The target is an HD domain-containing protein from the DPANN group.

Target sequence: MKNQIIKRFIKLLDQEVSIEIVLVASILHDIGKTKIDVSKIFSPTGKTFGSLKEWKKHPEFGVPIAHKILTEMGHSKEFIEKVCHLVEYHDARGDEIKNKSIELQVLQDADLIADCGFAGFIRPFLYGSKFSRQIIGSIKYLQSEINRVAQDGMLNLEVSKIIAERKIELEQKLIKEMSQDINCDLL

Starting minibinder sequence: MKEKVEKFLEKMDKIFADEGLKNEKKLYEEAKKEILNDKDLDPEKIAQILVDLHDQLFAYADTLNEKEVDKIDEAAELMQEFVDEILA

Backbone model:
Amino acid sequence: MKNQIIKRFIKLLDQEVSIEIVLVASILHDIGKTKIDVSKIFSPTGKTFGSLKEWKKHPEFGVPIAHKILTEMGHSKEFIEKVCHLVEYHDARGDEIKNKSIELQVLQDADLIADCGFAGFIRPFLYGSKFSRQIIGSIKYLQSEINRVAQDGMLNLEVSKIIAERKIELEQKLIKEMSQDINCDLL
Amino acid sequence: MKEKVEKFLEKMDKIFADEGLKNEKKLYEEAKKEILNDKDLDPEKIAQILVDLHDQLFAYADTLNEKEVDKIDEAAELMQEFVDEILA
Repeated sequence: MKNQIIKRFIKLLDQEVSIEIVLVASILHDIGKTKIDVSKIFSPTGKTFGSLKEWKKHPEFGVPIAHKILTEMGHSKEFIEKVCHLVEYHDARGDEIKNKSIELQVLQDADLIADCGFAGFIRPFLYGSKFSRQIIGSIKYLQSEINRVAQDGMLNLEVSKIIAERKIELEQKLIKEMSQDINCDLL
Repeated sequence: MKEKVEKFLEKMDKIFADEGLKNEKKLYEEAKKEILNDKDLDPEKIAQILVDLHDQLFAYADTLNEKEVDKIDEAAELMQEFVDEILA
């Protein structure tokens, strides 16, 4: 889904974008999560209040893994450096990074737009069901995701902001309807 | 139990008083209200409210600078200690 968003998104831009770099980075960007013990961070069933700082390290943990994979595949040094930069900085906003390449901007925006889509809407409930979170807890999480995407400085490109605004507006209406149904408010 | 909840909330109030935590403060204030609205102060209900709060704060991970993340992790440590105490 995110890769399809990236392909369509690049066609909307006036700038040249290295699509292969963005797509490969999109596949590898979260690979650093394999170095994180998720059960010690999230509280799926065990009332665990893990470190956000530790969770935020997955981009940097992913760089050596991505570098090794791409080296073994025979990619050039220049290609590997560009992809690893995207892996390292895919969650970086504000003061954490000064000048984003267009590839990084596209990757970050595609990730956030996917969170506003159907999969992003459904995932909190699938996750909550698997980990004994009540429906209201999943609704709260979804509202927080929407509020995050809507913050100034999260989306890079103007076309991304236009797309996200329409999706967020729909999801906000759905959250309102779901909340009214739970409270038995028919109007 | 009332005294334990009040002491915990006082510590949490100090953390979320930071002006940089605007959205996070709103989430915390909602959780605080839910906890205080429970006349029985049921430890399992309180623990679940805090689990949900922690999950919501996690959704904001990308919006937070290092200082703000440190504050949220301070809150997570307090929540862990408190929940372990009340469910013991």

Every structure and outcome here is a computed prediction, not a laboratory measurement.

Trial 1. How would you characterise the effect of the binder replacement Leu57→Phe on predicted binding?

Prediction: Favourable; modelled binding improves. Leucine only grazes target Leu52, and phenylalanine has no steady target contact, so the benefit may be indirect. This design becomes the baseline, on which further replacements are made.

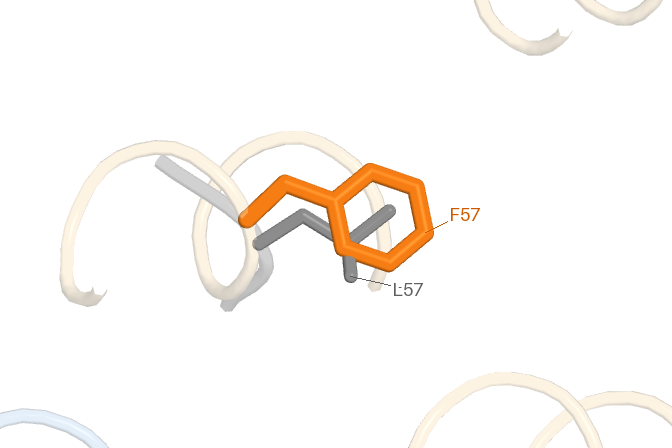
Leu57→Phe, with the old side chain gray and the new one orange; target residues, otherwise blue, are too distant to appear. Here and below, any dashes link polar atoms that lie close in one sampled model; the text counts only contacts that most of the models share.

Trial 2. In the model, do Asn23→Tyr, Ala47→Lys, Tyr60→Phe and Asp62→Ser tighten or loosen the complex?

Prediction: They loosen the modelled complex greatly. Binder residue 62 loses its salt bridges to target Arg93 and Arg148, and residue 23 trades a hydrogen bond to target Gln151 for contact with Asn147. Removing the arginines' acidic partner is a plausible cause, though no replacement is isolated. The baseline stays.

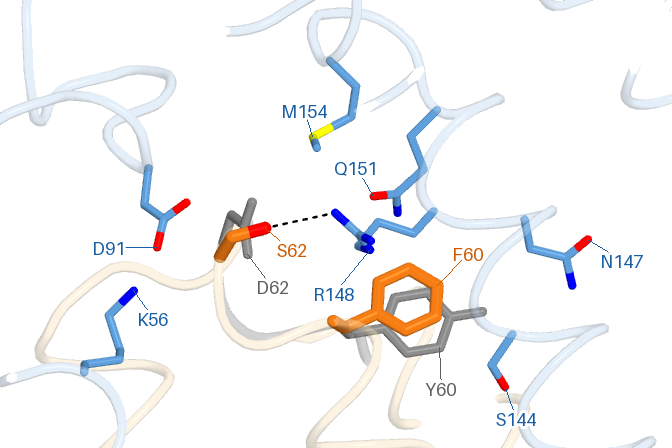
Tyr60→Phe and Asp62→Ser beside target Asp91, Ser144, Asn147 and Arg148.

Trial 3. Does Glu81→Lys sacrifice predicted binding strength?

Prediction: No, computed strength is roughly preserved. Neither side chain makes steady contact with the target, which probably explains why the charge reversal is tolerated. The baseline is unchanged.

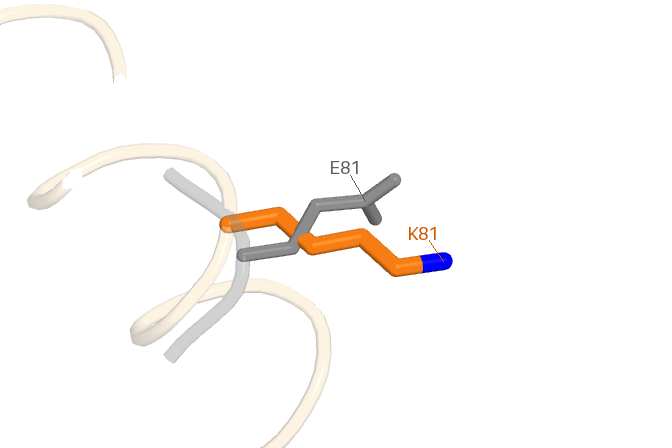
Glu81→Lys, with no target residue near enough to draw.

Trial 4. Is modelled complex formation favoured or disfavoured by Asp40→Glu, Phe58→Met, Tyr60→Phe and Leu64→Lys?

Prediction: Disfavoured. Binder Met58 keeps the ring's contacts with target Leu52 and Trp55 but loses Ile41. Binder Phe60 adds contact with target Gln151, and the backbone at binder position 64 hydrogen-bonds to target Lys56. Losing the ring at 58 or the hydroxyl at 60 may outweigh these gains. None is kept.

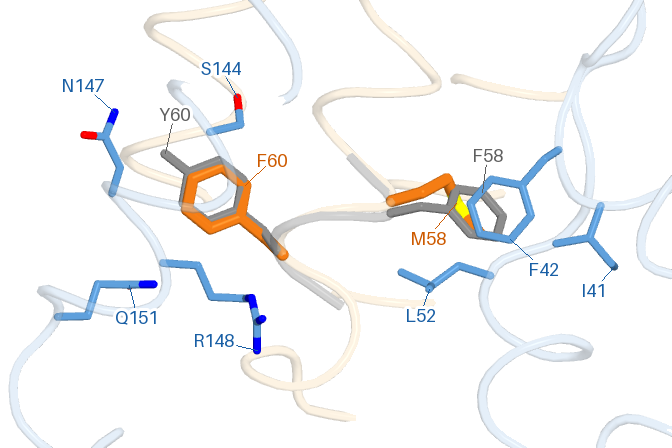
Phe58→Met and Tyr60→Phe with target Ile41, Phe42, Leu52, Ser144 and Arg148.

Trial 5. Could Leu27→Val, Ala47→Lys, Met79→Phe and Glu81→Lys cost the binder some of its predicted grip?

Prediction: No, the modelled grip tightens. Binder Phe79 rests against target Phe49, as methionine did, while binder residue 47 loses contact with the target's own Lys47. Elsewhere, binder Tyr60 gains a hydrogen bond to target Ser144. Pairing aromatic rings at Phe49 may help, but the credit belongs to the set. All four replacements enter the baseline.

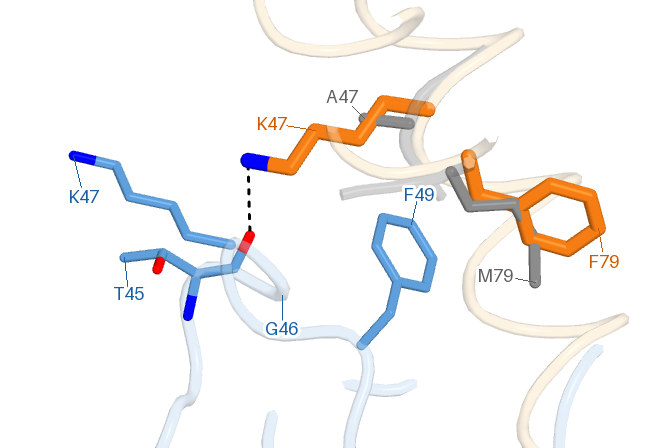
Ala47→Lys and Met79→Phe near target Thr45, Gly46, Lys47 and Phe49.

Trial 6. What effect do Val27→Asn, Asp55→Tyr, Gln56→Asn and Asp62→Lys have on predicted binding?

Prediction: Unfavourable; modelled binding suffers. Binder Lys62 forms salt bridges with target Asp91 and Asp111 in place of those with Arg93 and Arg148. Residue 55 loses its bridge to target Arg133, and the shorter residue 56 leaves target Lys140 and Ser144 for Tyr141. The new pairings apparently fail to repay the combined losses, and the baseline stands.

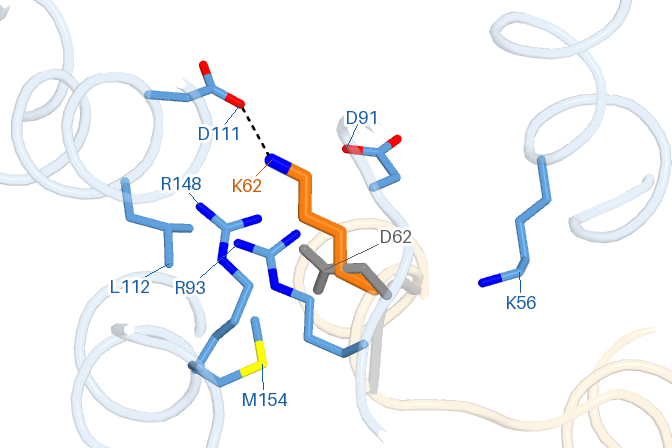
Asp62→Lys among target Asp91, Arg93, Asp111 and Arg148.

Trial 7. Do Val27→Ile, Ala59→Gly, Tyr60→Glu and Ala61→Thr tighten or loosen the computed complex?

Prediction: They loosen it sharply in the model. Without its methyl group, binder residue 59 no longer nestles against target Tyr141, Ser144 and Glu145. Glutamate at 60 still touches target Ser144 but lacks tyrosine's hydrogen bonds and its contacts with Asn147 and Arg148. Stripping this patch probably hurts, and glycine may also destabilise the binder's helix. The set is dropped.

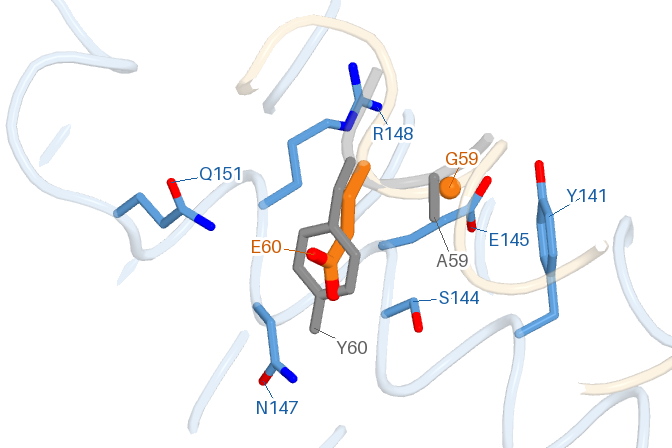
Tyr60→Glu and Ala59→Gly facing target Tyr141, Ser144, Glu145, Asn147 and Arg148.

Trial 8. Do Asp55→Glu, Ala61→Pro, Ile72→Leu and Gln80→Arg sacrifice predicted strength?

Prediction: Yes, a great deal of computed strength is lost. Binder positions 55, 72 and 80 keep their partners, while residue 61 shifts its side-chain contact from target Leu52 to Lys56. Nearby, binder Tyr60 and Thr63 lose packing against target Asn147 and Arg148, respectively. Rigid proline may distort this loop, although it is not tested alone. The baseline holds.

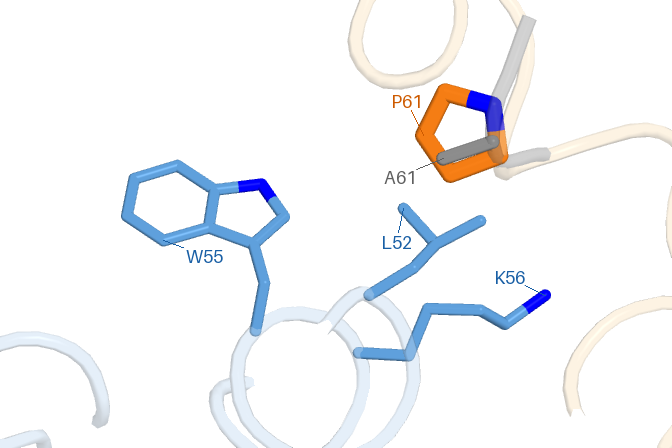
Ala61→Pro beside target Leu52, Trp55 and Lys56.

Trial 9. Do His54→Gly, Asp55→Ala, Ala76→Leu and Phe79→Leu favour or disfavour modelled complex formation?

Prediction: Neither; formation is expected to be about the same. The binder gives up a hydrogen bond to the backbone of target Gly50 and the salt bridge to Arg133. Meanwhile, its Ala55 meets target Phe42 and Tyr141, and both new leucines touch target Phe49. Nonpolar gains may offset polar losses. The baseline is retained.

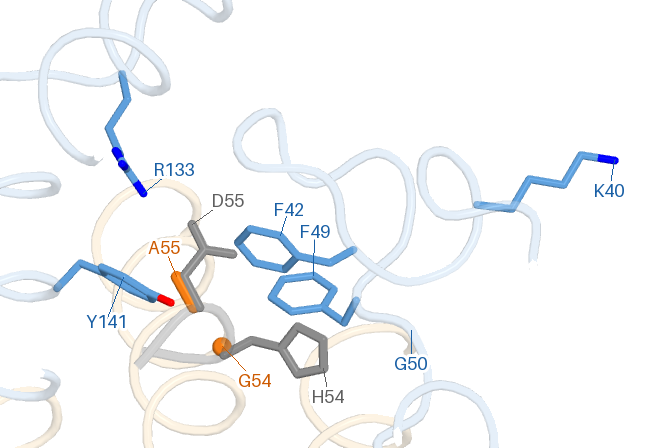
Asp55→Ala and His54→Gly with target Phe42, Phe49, Gly50, Arg133 and Tyr141.

Trial 10. Could Ala59→Leu cost the binder some modelled grip?

Prediction: Yes, the predicted grip loosens. Leucine keeps alanine's contacts and also presses against target Arg148. However, binder Gln56 loses its hydrogen bond to the backbone of target Lys140, and binder Thr63 parts from Arg148. The extra bulk seems to displace its neighbours, and alanine stays.

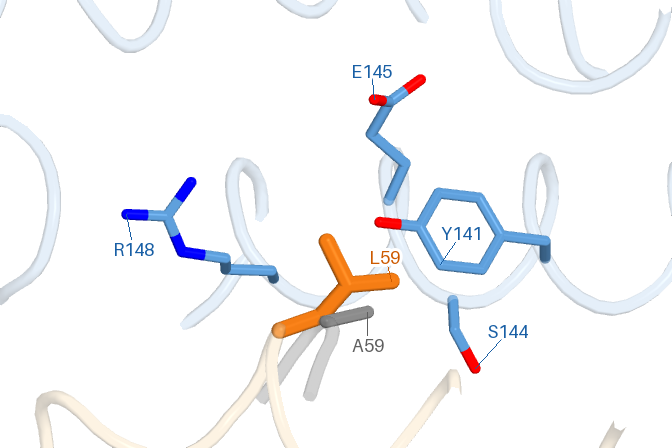
Ala59→Leu against target Tyr141, Ser144, Glu145 and Arg148.

Trial 11. How would you characterise the effect of Phe57→Gln on predicted binding?

Prediction: Unfavourable; computed binding weakens. In the baseline, phenylalanine merely brushes target Leu52, and glutamine finds no steady partner. Yet binder Gln56 and Tyr60 both lose hydrogen bonds to target Ser144. Together with trial 1, this suggests that a large hydrophobic residue at 57 supports the neighbouring interface. Phenylalanine remains.

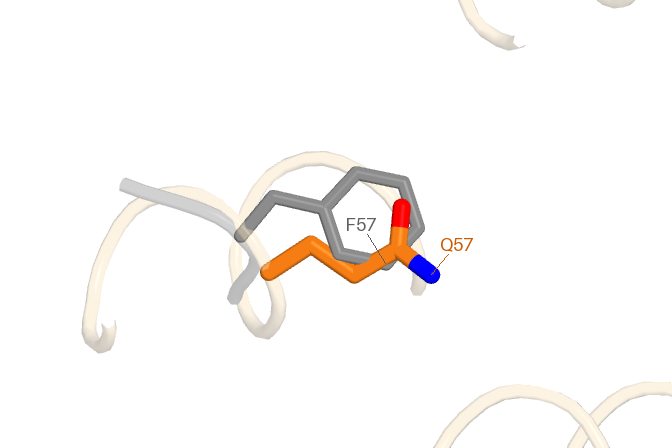
Phe57→Gln, with no target residue close enough to show.

Trial 12. In the model, do Lys47→Gln, Phe58→Met, Leu78→Val and Phe79→Met tighten or loosen the complex?

Prediction: They loosen the modelled complex. Binder Met58 keeps target Leu52 and Trp55 and adds Ile41 and Phe42, while binder Met79 still meets target Phe49. Binder positions 47 and 78 have no steady target contact before or after. These contacts do not explain the decline, and the baseline stays.

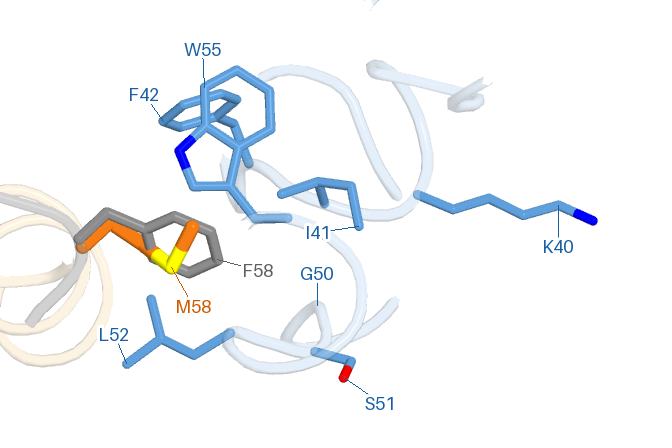
Phe58→Met among target Ile41, Phe42, Leu52 and Trp55.

Trial 13. Does Val69→Phe sacrifice computed binding strength?

Prediction: Yes, predicted strength falls. Both side chains touch target Leu52, Lys53 and Lys56. With phenylalanine, though, binder Ala61 and Asp73 lose packing against Leu52, and Ala61 loses its backbone hydrogen bond to Lys56. The ring probably crowds a site that valine already fills. Valine is kept.

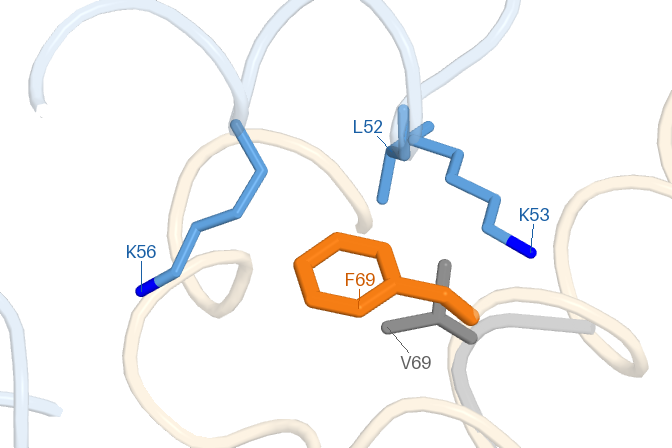
Val69→Phe next to target Leu52, Lys53 and Lys56.

Trial 14. Is predicted complex formation favoured or disfavoured by Val51→Thr?

Prediction: Neither; modelled formation is essentially unaffected. Valine lies against target Phe49, whereas the similarly sized but more polar threonine only skims Thr48 and Phe49. Other binder residues around Phe49 may make this contact dispensable. The baseline keeps valine.

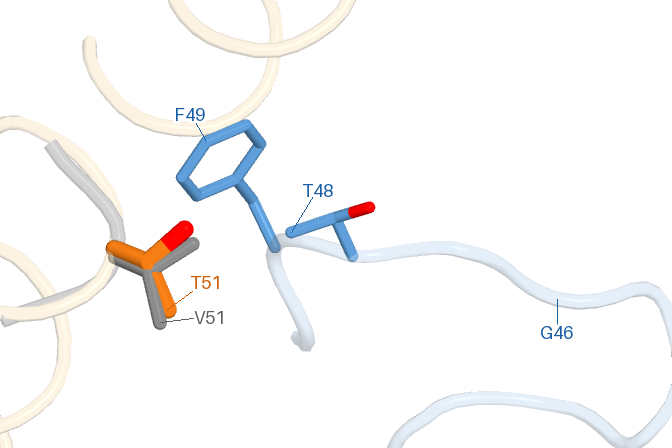
Val51→Thr near target Gly46, Thr48 and Phe49.

Trial 15. Could Ala59→Gln cost the binder some computed grip?

Prediction: Yes, the grip is expected to loosen. Glutamine adds a hydrogen bond to target Tyr141 and leans on Arg148, but binder Thr63 loses contact with target Arg148 and Met154. As with leucine, a larger side chain appears to gain contacts at its neighbours' expense. Alanine stays.

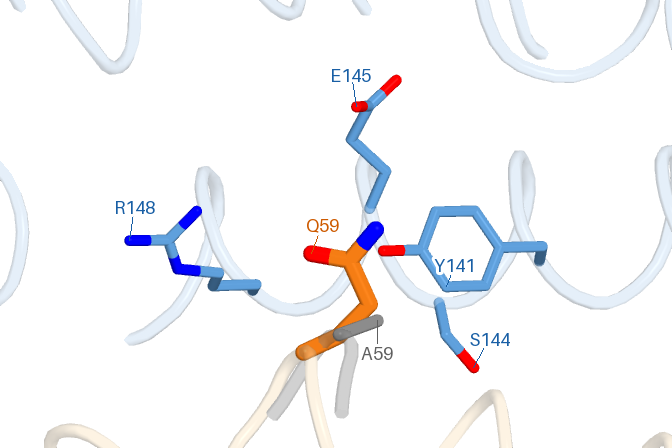
Ala59→Gln beside target Tyr141, Ser144, Glu145 and Arg148.

Trial 16. What effect does Asp70→Glu have on predicted binding?

Prediction: Neutral; modelled binding is about the same. Aspartate forms a salt bridge with target Lys53, which the longer glutamate hardly touches. That bridge seems to contribute little, and the baseline is unchanged.

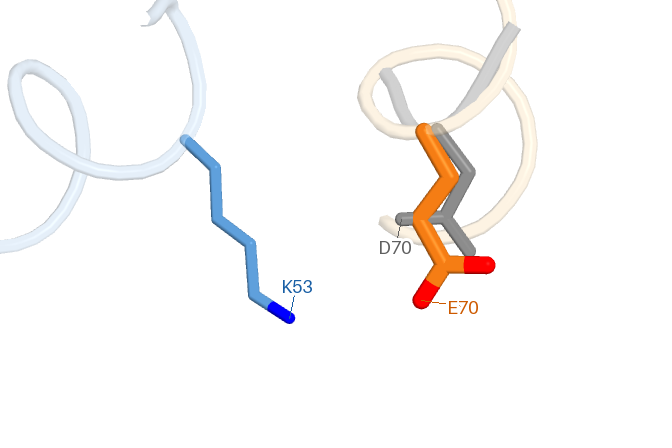
Asp70→Glu with target Lys53.

The best design overall comes from trial 5 and carries Leu27→Val, Ala47→Lys, Leu57→Phe, Met79→Phe and Glu81→Lys. It is predicted to be far better than the start, and its interface is modelled with confidence.

Final sequence: MKEKVEKFLEKMDKIFADEGLKNEKKVYEEAKKEILNDKDLDPEKIKQILVDLHDQFFAYADTLNEKEVDKIDEAAELFQKFVDEILA

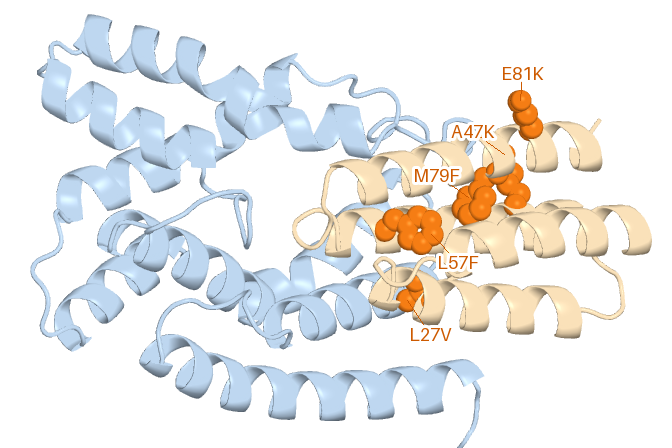
The whole final complex, with the target pale blue, the binder pale orange and side chains that differ from the start as orange spheres.

Against this target, the predictions favour hydrophobic cover for Phe49, supplied by binder Leu50, Val51, Phe79 and Val83. Target Leu52 is covered by binder Phe58, Val69 and Ile72, with binder Asp73 hydrogen-bonding alongside. Single replacements give the clearest preferences in the binder: phenylalanine at 57, small alanine at 59 and compact valine at 69.

Grouped replacements suggest, less firmly, keeping an aromatic ring at binder position 58, tyrosine at 60 for target Ser144 and Asn147, and aspartate at 62 for target Arg93 and Arg148. Binder positions 51, 70 and 81 tolerate the changes tried. The predictions favour avoiding extra bulk at 59 and 69, even where it adds contacts, and possibly also glycine at 59 and proline at 61.